Biochemist: The target is an AbrB/MazE/SpoVT family DNA-binding domain-containing protein from a Candidatus Lokiarchaeota archaeon: MKDIVFLSVDSSGVLGFSIKQNVLDTLQLKWKELIEIEIFKEYKGQASFVLLRKIRKFGSSFGVSIPKKLVKELNFKKDESLQVDLRKPS

The starting design is an 87-residue minibinder: QLSPNEVIEMAIYQRDGKLYLLIEVRDPETEPKEVVTVRHGDIEARLYPPDSEPAKAAEADGWYAEVEVSSKEEAYAIVALFARKLQ

The two are predicted to dock like this:
Amino acid sequence: MKDIVFLSVDSSGVLGFSIKQNVLDTLQLKWKELIEIEIFKEYKGQASFVLLRKIRKFGSSFGVSIPKKLVKELNFKKDESLQVDLRKPS
Amino acid sequence: QLSPNEVIEMAIYQRDGKLYLLIEVRDPETEPKEVVTVRHGDIEARLYPPDSEPAKAAEADGWYAEVEVSSKEEAYAIVALFARKLQ
């Protein structure tokens, strides 16, 4: 399921993004379950990344965090918009 | 009810033309707190405890592994091996 997400920092200083409730409902996913995310971001010859992350509370909604190592390695920034493909894990 | 070891978080990404699997496991109930090792073919993958030097250097949120893989399928196979060992 394709979408555009916006990176933000939660109260703990963790970079991530919220997932819309209608996306979670369509994928039949809920809090504490895993979601598969393909992120389309070009950086140093790379075009996409695959994440498998636990759906967590993120601000006043649900979302996922990006590992701090990947934030640094792949130059993710606060307020960046990302094209993603959100999938139920197989 | 959630099993602590059923939630292995991962990333698959490229760096310098090579494909990497990164694993984080938050708050596992694994004892003792020692490196967990799995093998898949010629690949040996090590999952380091949260207070270890590799996990600290990566600023990992929990237990940490990073290993070069040849494919997405190989990455998922390694995750499955860790899931069995951490159950």

How does it sit?

Structural biologist: Every structure and outcome here is computed, not measured. The binder's first strand pairs with a target strand, M10 and I12 making backbone hydrogen bonds to target L52 and V50. Binder A11 and Y13 rest against target L70, while binder glutamates meet target R53, K69 and K72.

Biochemist: The first variant has N to Y at position 5, E to G at 6, L to A at 21 and E to G at 34. Only E6 grazes the target, at L34. Does this strengthen binding?

Structural biologist: Yes, predicted binding strengthens, and this becomes the template. Y5 lies against target L52 and P89, plausibly extending the hydrophobic interface, though its contribution isn't isolated.

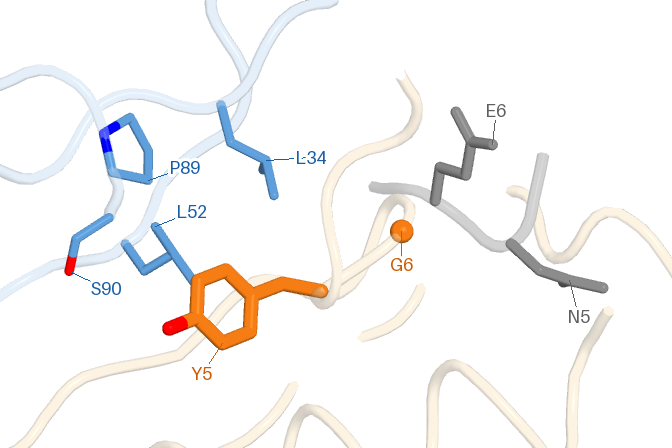
N to Y at position 5 and E to G at 6 near target L34, L52 and P89, with old side chains gray, new ones orange and target residues blue. Throughout, dashed lines are the polar contacts of just the one model drawn; the text goes by what most predictions agree on, which may be fewer bonds.

Biochemist: Next come Y to T at position 5, E to D at 9, R to E at 26 and A to I at 58. E9 salt-bridges target R53. Worse or better?

Structural biologist: Far worse, as modelled. D9 keeps the bridge and E26 adds one to target K54, but packing by binder residues 5, 11, 12 and 13 diminishes, which may outweigh that.

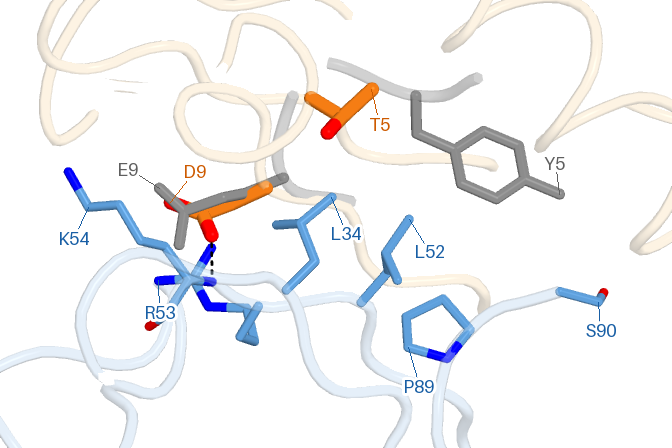
E to D at position 9 and Y to T at 5, near target L52, R53 and P89.

Biochemist: Take E to M at position 9, Q to L at 14, E to Y at 59 and Y to N at 76. The originals bond to target R53, Q46, K72 and E36, respectively. Does binding weaken?

Structural biologist: Yes, sharply, in the prediction. No reliable pose emerges, perhaps because two salt bridges go at once.

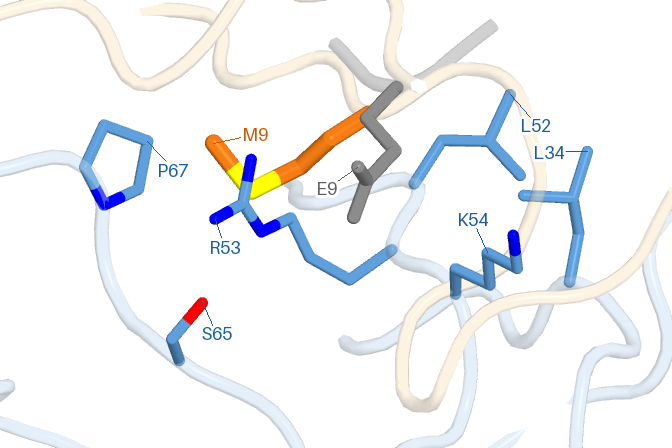
E to M at position 9, overlaid on the template pose near target R53 and K54.

Biochemist: Better, worse or tie for E to R at position 9, A to V at 11, L to Q at 19 and E to R at 24? Both glutamates pair with target R53.

Structural biologist: Much worse computationally, with no dependable placement. The arginines probably repel target R53.

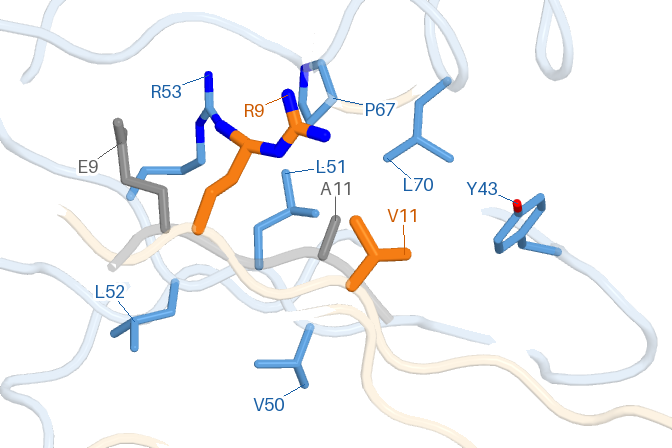
E to R at position 9 and A to V at 11, near target R53 and L70.

Biochemist: Now P to H at position 4, M to Y at 10, Y to N at 13 and Y to R at 76. Y13 lies against target F49, L70, E73 and L74. Is binding stronger?

Structural biologist: No, it is predicted to be far weaker. N13 hydrogen-bonds to target Q46 and E73, and R76 pairs with target E36, but these polar gains seem not to repay the lost aromatic packing.

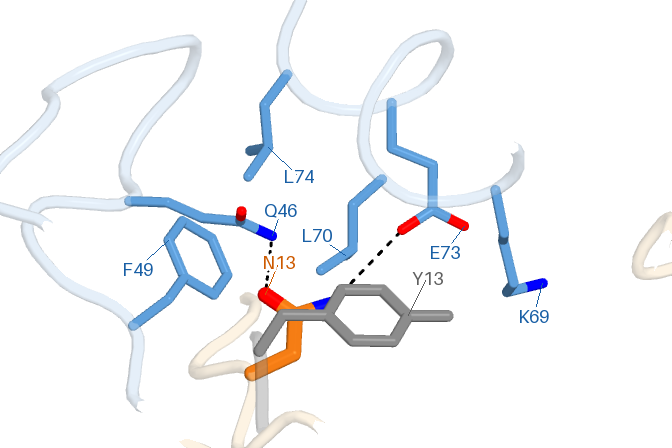
Y to N at position 13, near target F49, L70 and E73.

Biochemist: Is binding worse or better with I to Y at position 12, L to K at 22, E to L at 24 and Y to F at 76? L22 touches target P67 and K69, and Y76 hydrogen-bonds to target E36.

Structural biologist: Far worse by prediction, and the pose is uncertain. Lysine beside target K69, the lost acid and the missing hydroxyl could all contribute.

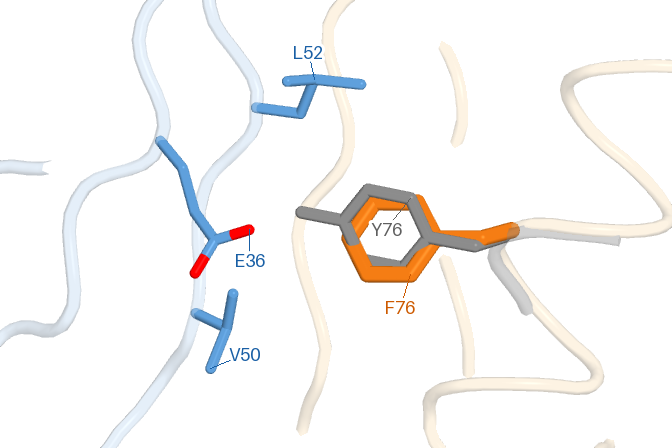
Y to F at position 76, overlaid on the template pose near target E36 and L52.

Biochemist: Consider Y to L at position 5, G to M at 6, E to Q at 9 and I to L at 12. Y5 covers target L52 and P89, and I12 meets target V50. Does binding weaken?

Structural biologist: Yes, modelled binding drops steeply, and the pose shifts. L12 preserves its contacts, but L5 loses hold and neutral Q9 cannot salt-bridge target R53, both likely costs.

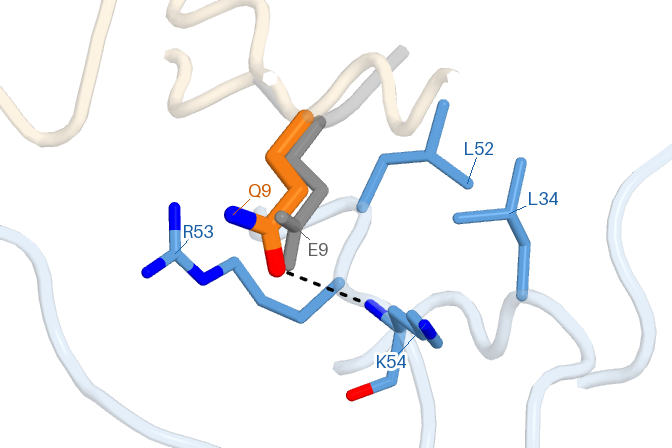
E to Q at position 9, near target R53 and K54.

Biochemist: How would you tag I to V at position 8, Y to I at 20, T to V at 30 and K to R at 72? Binder K72, on the second helix, pairs with target E36. The others make little or no contact.

Structural biologist: Better, as predicted, so this becomes the template. R72 pairs with target E38 and rests on target V50, perhaps through its longer reach. Binder Y13 and R15 also gain bonds to target E73, so the credit is uncertain.

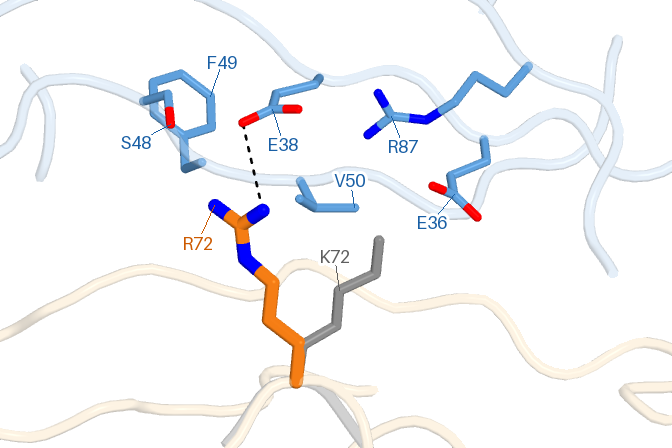
K to R at position 72, near target E36, E38 and V50.

Biochemist: Do E to I at position 9, Q to K at 14, E to R at 24 and Y to H at 76 strengthen binding? The originals engage target R53, Q46 and E36.

Structural biologist: No, expected binding is far weaker, without a trustworthy pose. Target R53 loses both acidic partners, a likely cause.

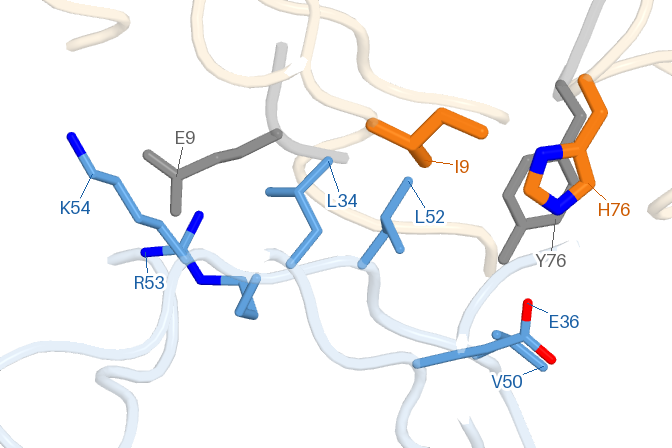
E to I at position 9 and Y to H at 76, near target R53 and E36.

Biochemist: Then E to D at position 9, Y to A at 13, Q to L at 14 and R to P at 26. Y13 leans on target L70, E73 and L74. Worse or better?

Structural biologist: Much worse in the model. D9 still bridges to target R53, but A13 hardly reaches the target helix and binder L22 loses its packing, suggesting that helix is poorly held.

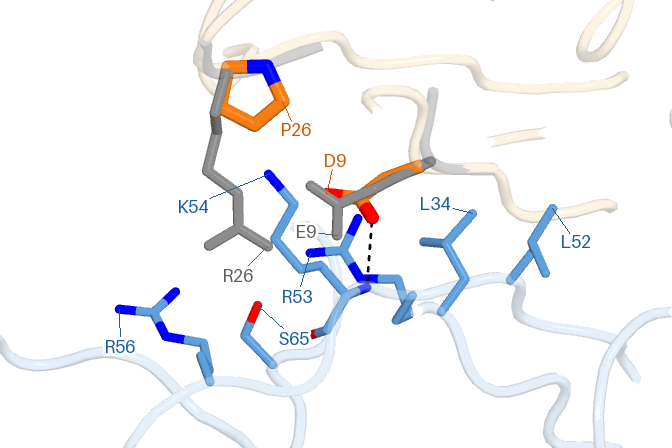
E to D at position 9 and R to P at 26, near target R53 and R56.

Biochemist: Do Y to Q at position 13, R to H at 15, Y to F at 64 and V to R at 79 weaken binding? Y13 and R15 bond to target E73, and Y64 to target K69.

Structural biologist: Yes, predicted binding weakens. Q13 keeps a hydrogen bond to target E73 without the ring's packing, and H15 loses the salt bridge. That hydrogen bond alone appears insufficient.

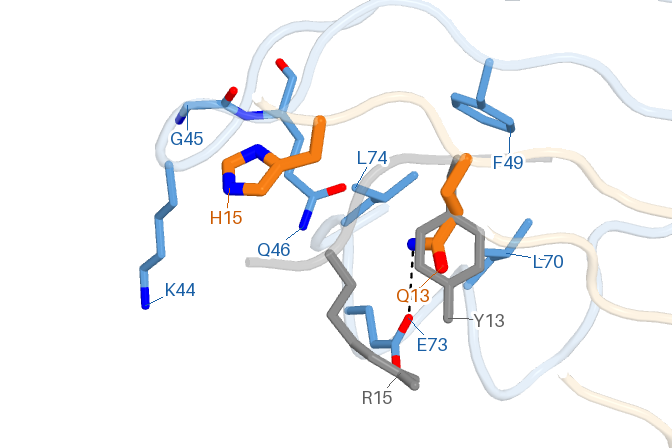
Y to Q at position 13 and R to H at 15, near target L70, E73 and L74.

Biochemist: Better, worse or tie for Y to W at position 5, E to R at 9, E to F at 59 and E to K at 66? Those glutamates pair with target R53, K72 and K69.

Structural biologist: Far worse, as computed, with the pose unresolved. Positive charges replacing acids probably repel this basic surface.

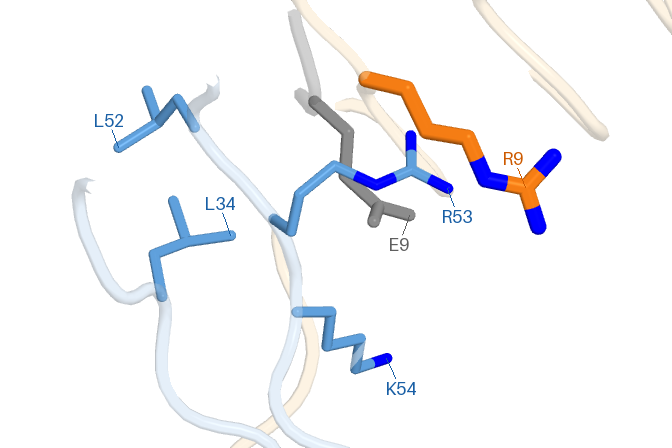
E to R at position 9, near target R53 and K54.

Biochemist: Next are V to F at position 8, I to V at 12, R to L at 15 and Y to E at 76. R15 pairs with target E73, and Y76 contacts target E36 and L52. Does binding strengthen?

Structural biologist: No, it is modelled as far weaker, with no convincing placement. E76 may repel target E36, though the other mutations could matter too.

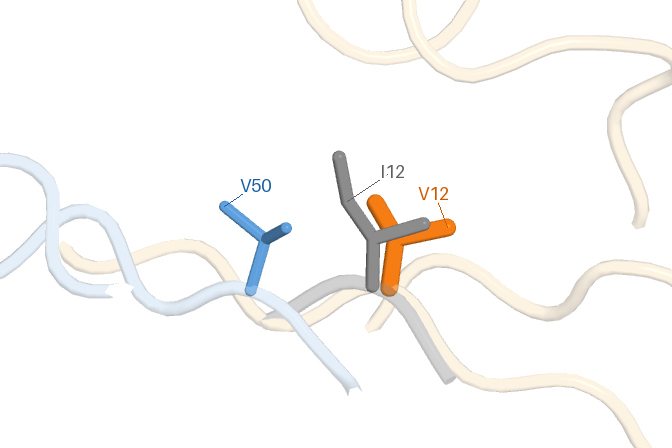
I to V at position 12, overlaid on the template pose beside target V50.

Biochemist: Worse or better with Y to N at position 5, A to L at 21, Y to F at 64 and R to K at 72? Y5 touches target L52 and P89, Y64 target K69, and R72 target E38 and V50.

Structural biologist: Neither; predicted binding is about unchanged, so the template stays. Those contacts fade, but binder P4 gains packing on target L29 and E33 and a backbone hydrogen bond with target L34, possibly compensating.

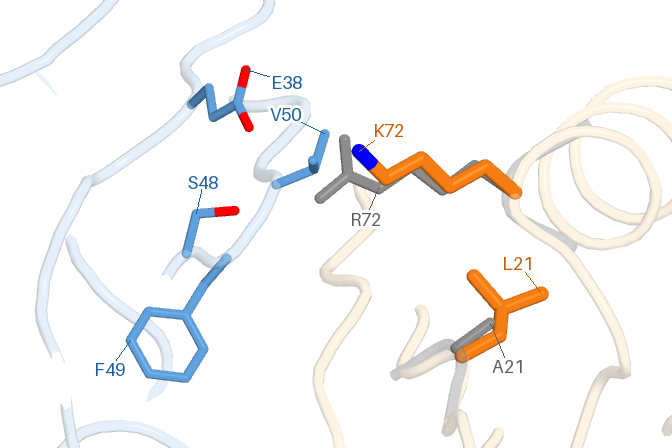
R to K at position 72 and A to L at 21, with target E38 and V50.

Biochemist: Does binding weaken with Y to L at position 5, Y to D at 13, R to T at 26 and R to L at 72? Y13 bonds to target E73, and R72 to target E38.

Structural biologist: Yes, greatly, by prediction, and no pose is dependable. D13 would replace a packing ring with negative charge beside target E73, a plausible penalty.

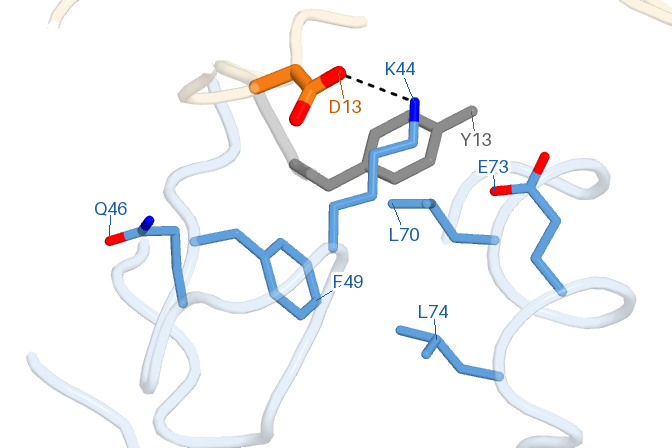
Y to D at position 13, near target L70, E73 and L74.

Biochemist: How would you tag A to E at position 11, Y to E at 64, E to A at 66 and R to Y at 72? A11 touches target L70, while Y64 and E66 hold target K69.

Structural biologist: Far worse in the model, with placement uncertain. Pressing an acid against target L70 while removing salt bridges is probably costly.

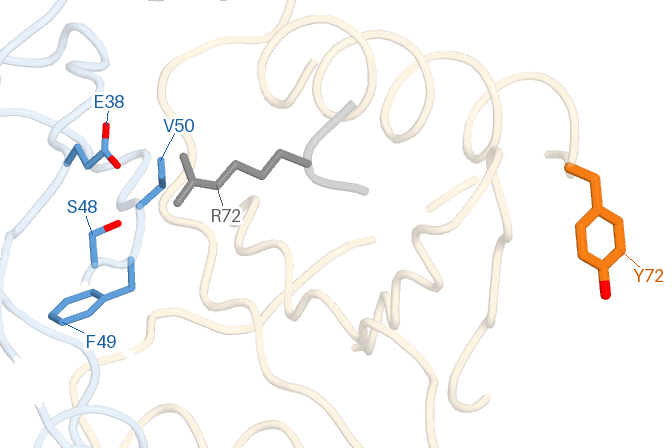
R to Y at position 72, overlaid on the template pose near target E38 and V50.

Biochemist: Do S to E at position 3, R to A at 26, Y to F at 64 and Y to L at 76 strengthen binding? R26 sits near target R53 and R56, and the tyrosines hydrogen-bond to target K69 and E36.

Structural biologist: No, predicted binding weakens. Both hydrogen bonds vanish and E3 approaches target E33, apparently outweighing any relief from removing R26's like charge.

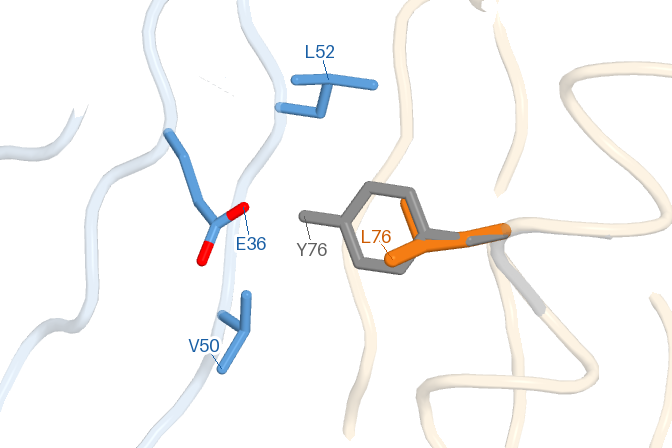
Y to L at position 76, near target E36, V50 and L52.

Biochemist: Which design is best overall?

Structural biologist: The eighth variant, which also carries the first variant's mutations, is predicted to bind far better than the start: QLSPYGVVEMAIYQRDGKLIALIEVRDPEVEPKGVVTVRHGDIEARLYPPDSEPAKAAEADGWYAEVEVSSREEAYAIVALFARKLQ

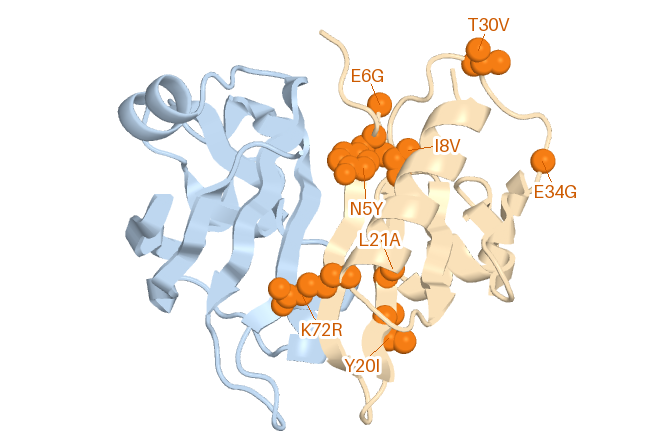
The final complex, target pale blue and binder pale orange, with side chains that differ from the start as orange spheres.

Biochemist: What does this target want from a binder?

Structural biologist: The predictions favor strand pairing through binder positions 10 and 12, a small nonpolar residue at 11, and tyrosines at 13 and 76 that combine packing with hydrogen bonds. They favor glutamates at 9 and 24 for target R53, and at 59 and 66 for the target's helical lysines. Binder Y5 and R72 add contacts but appear replaceable. Because the mutations come in groups, these preferences are inferences. The predictions disfavor swapping those glutamates for neutral or positive residues, losing the rings at 13 and 76, and placing acids beside target E36 or E73.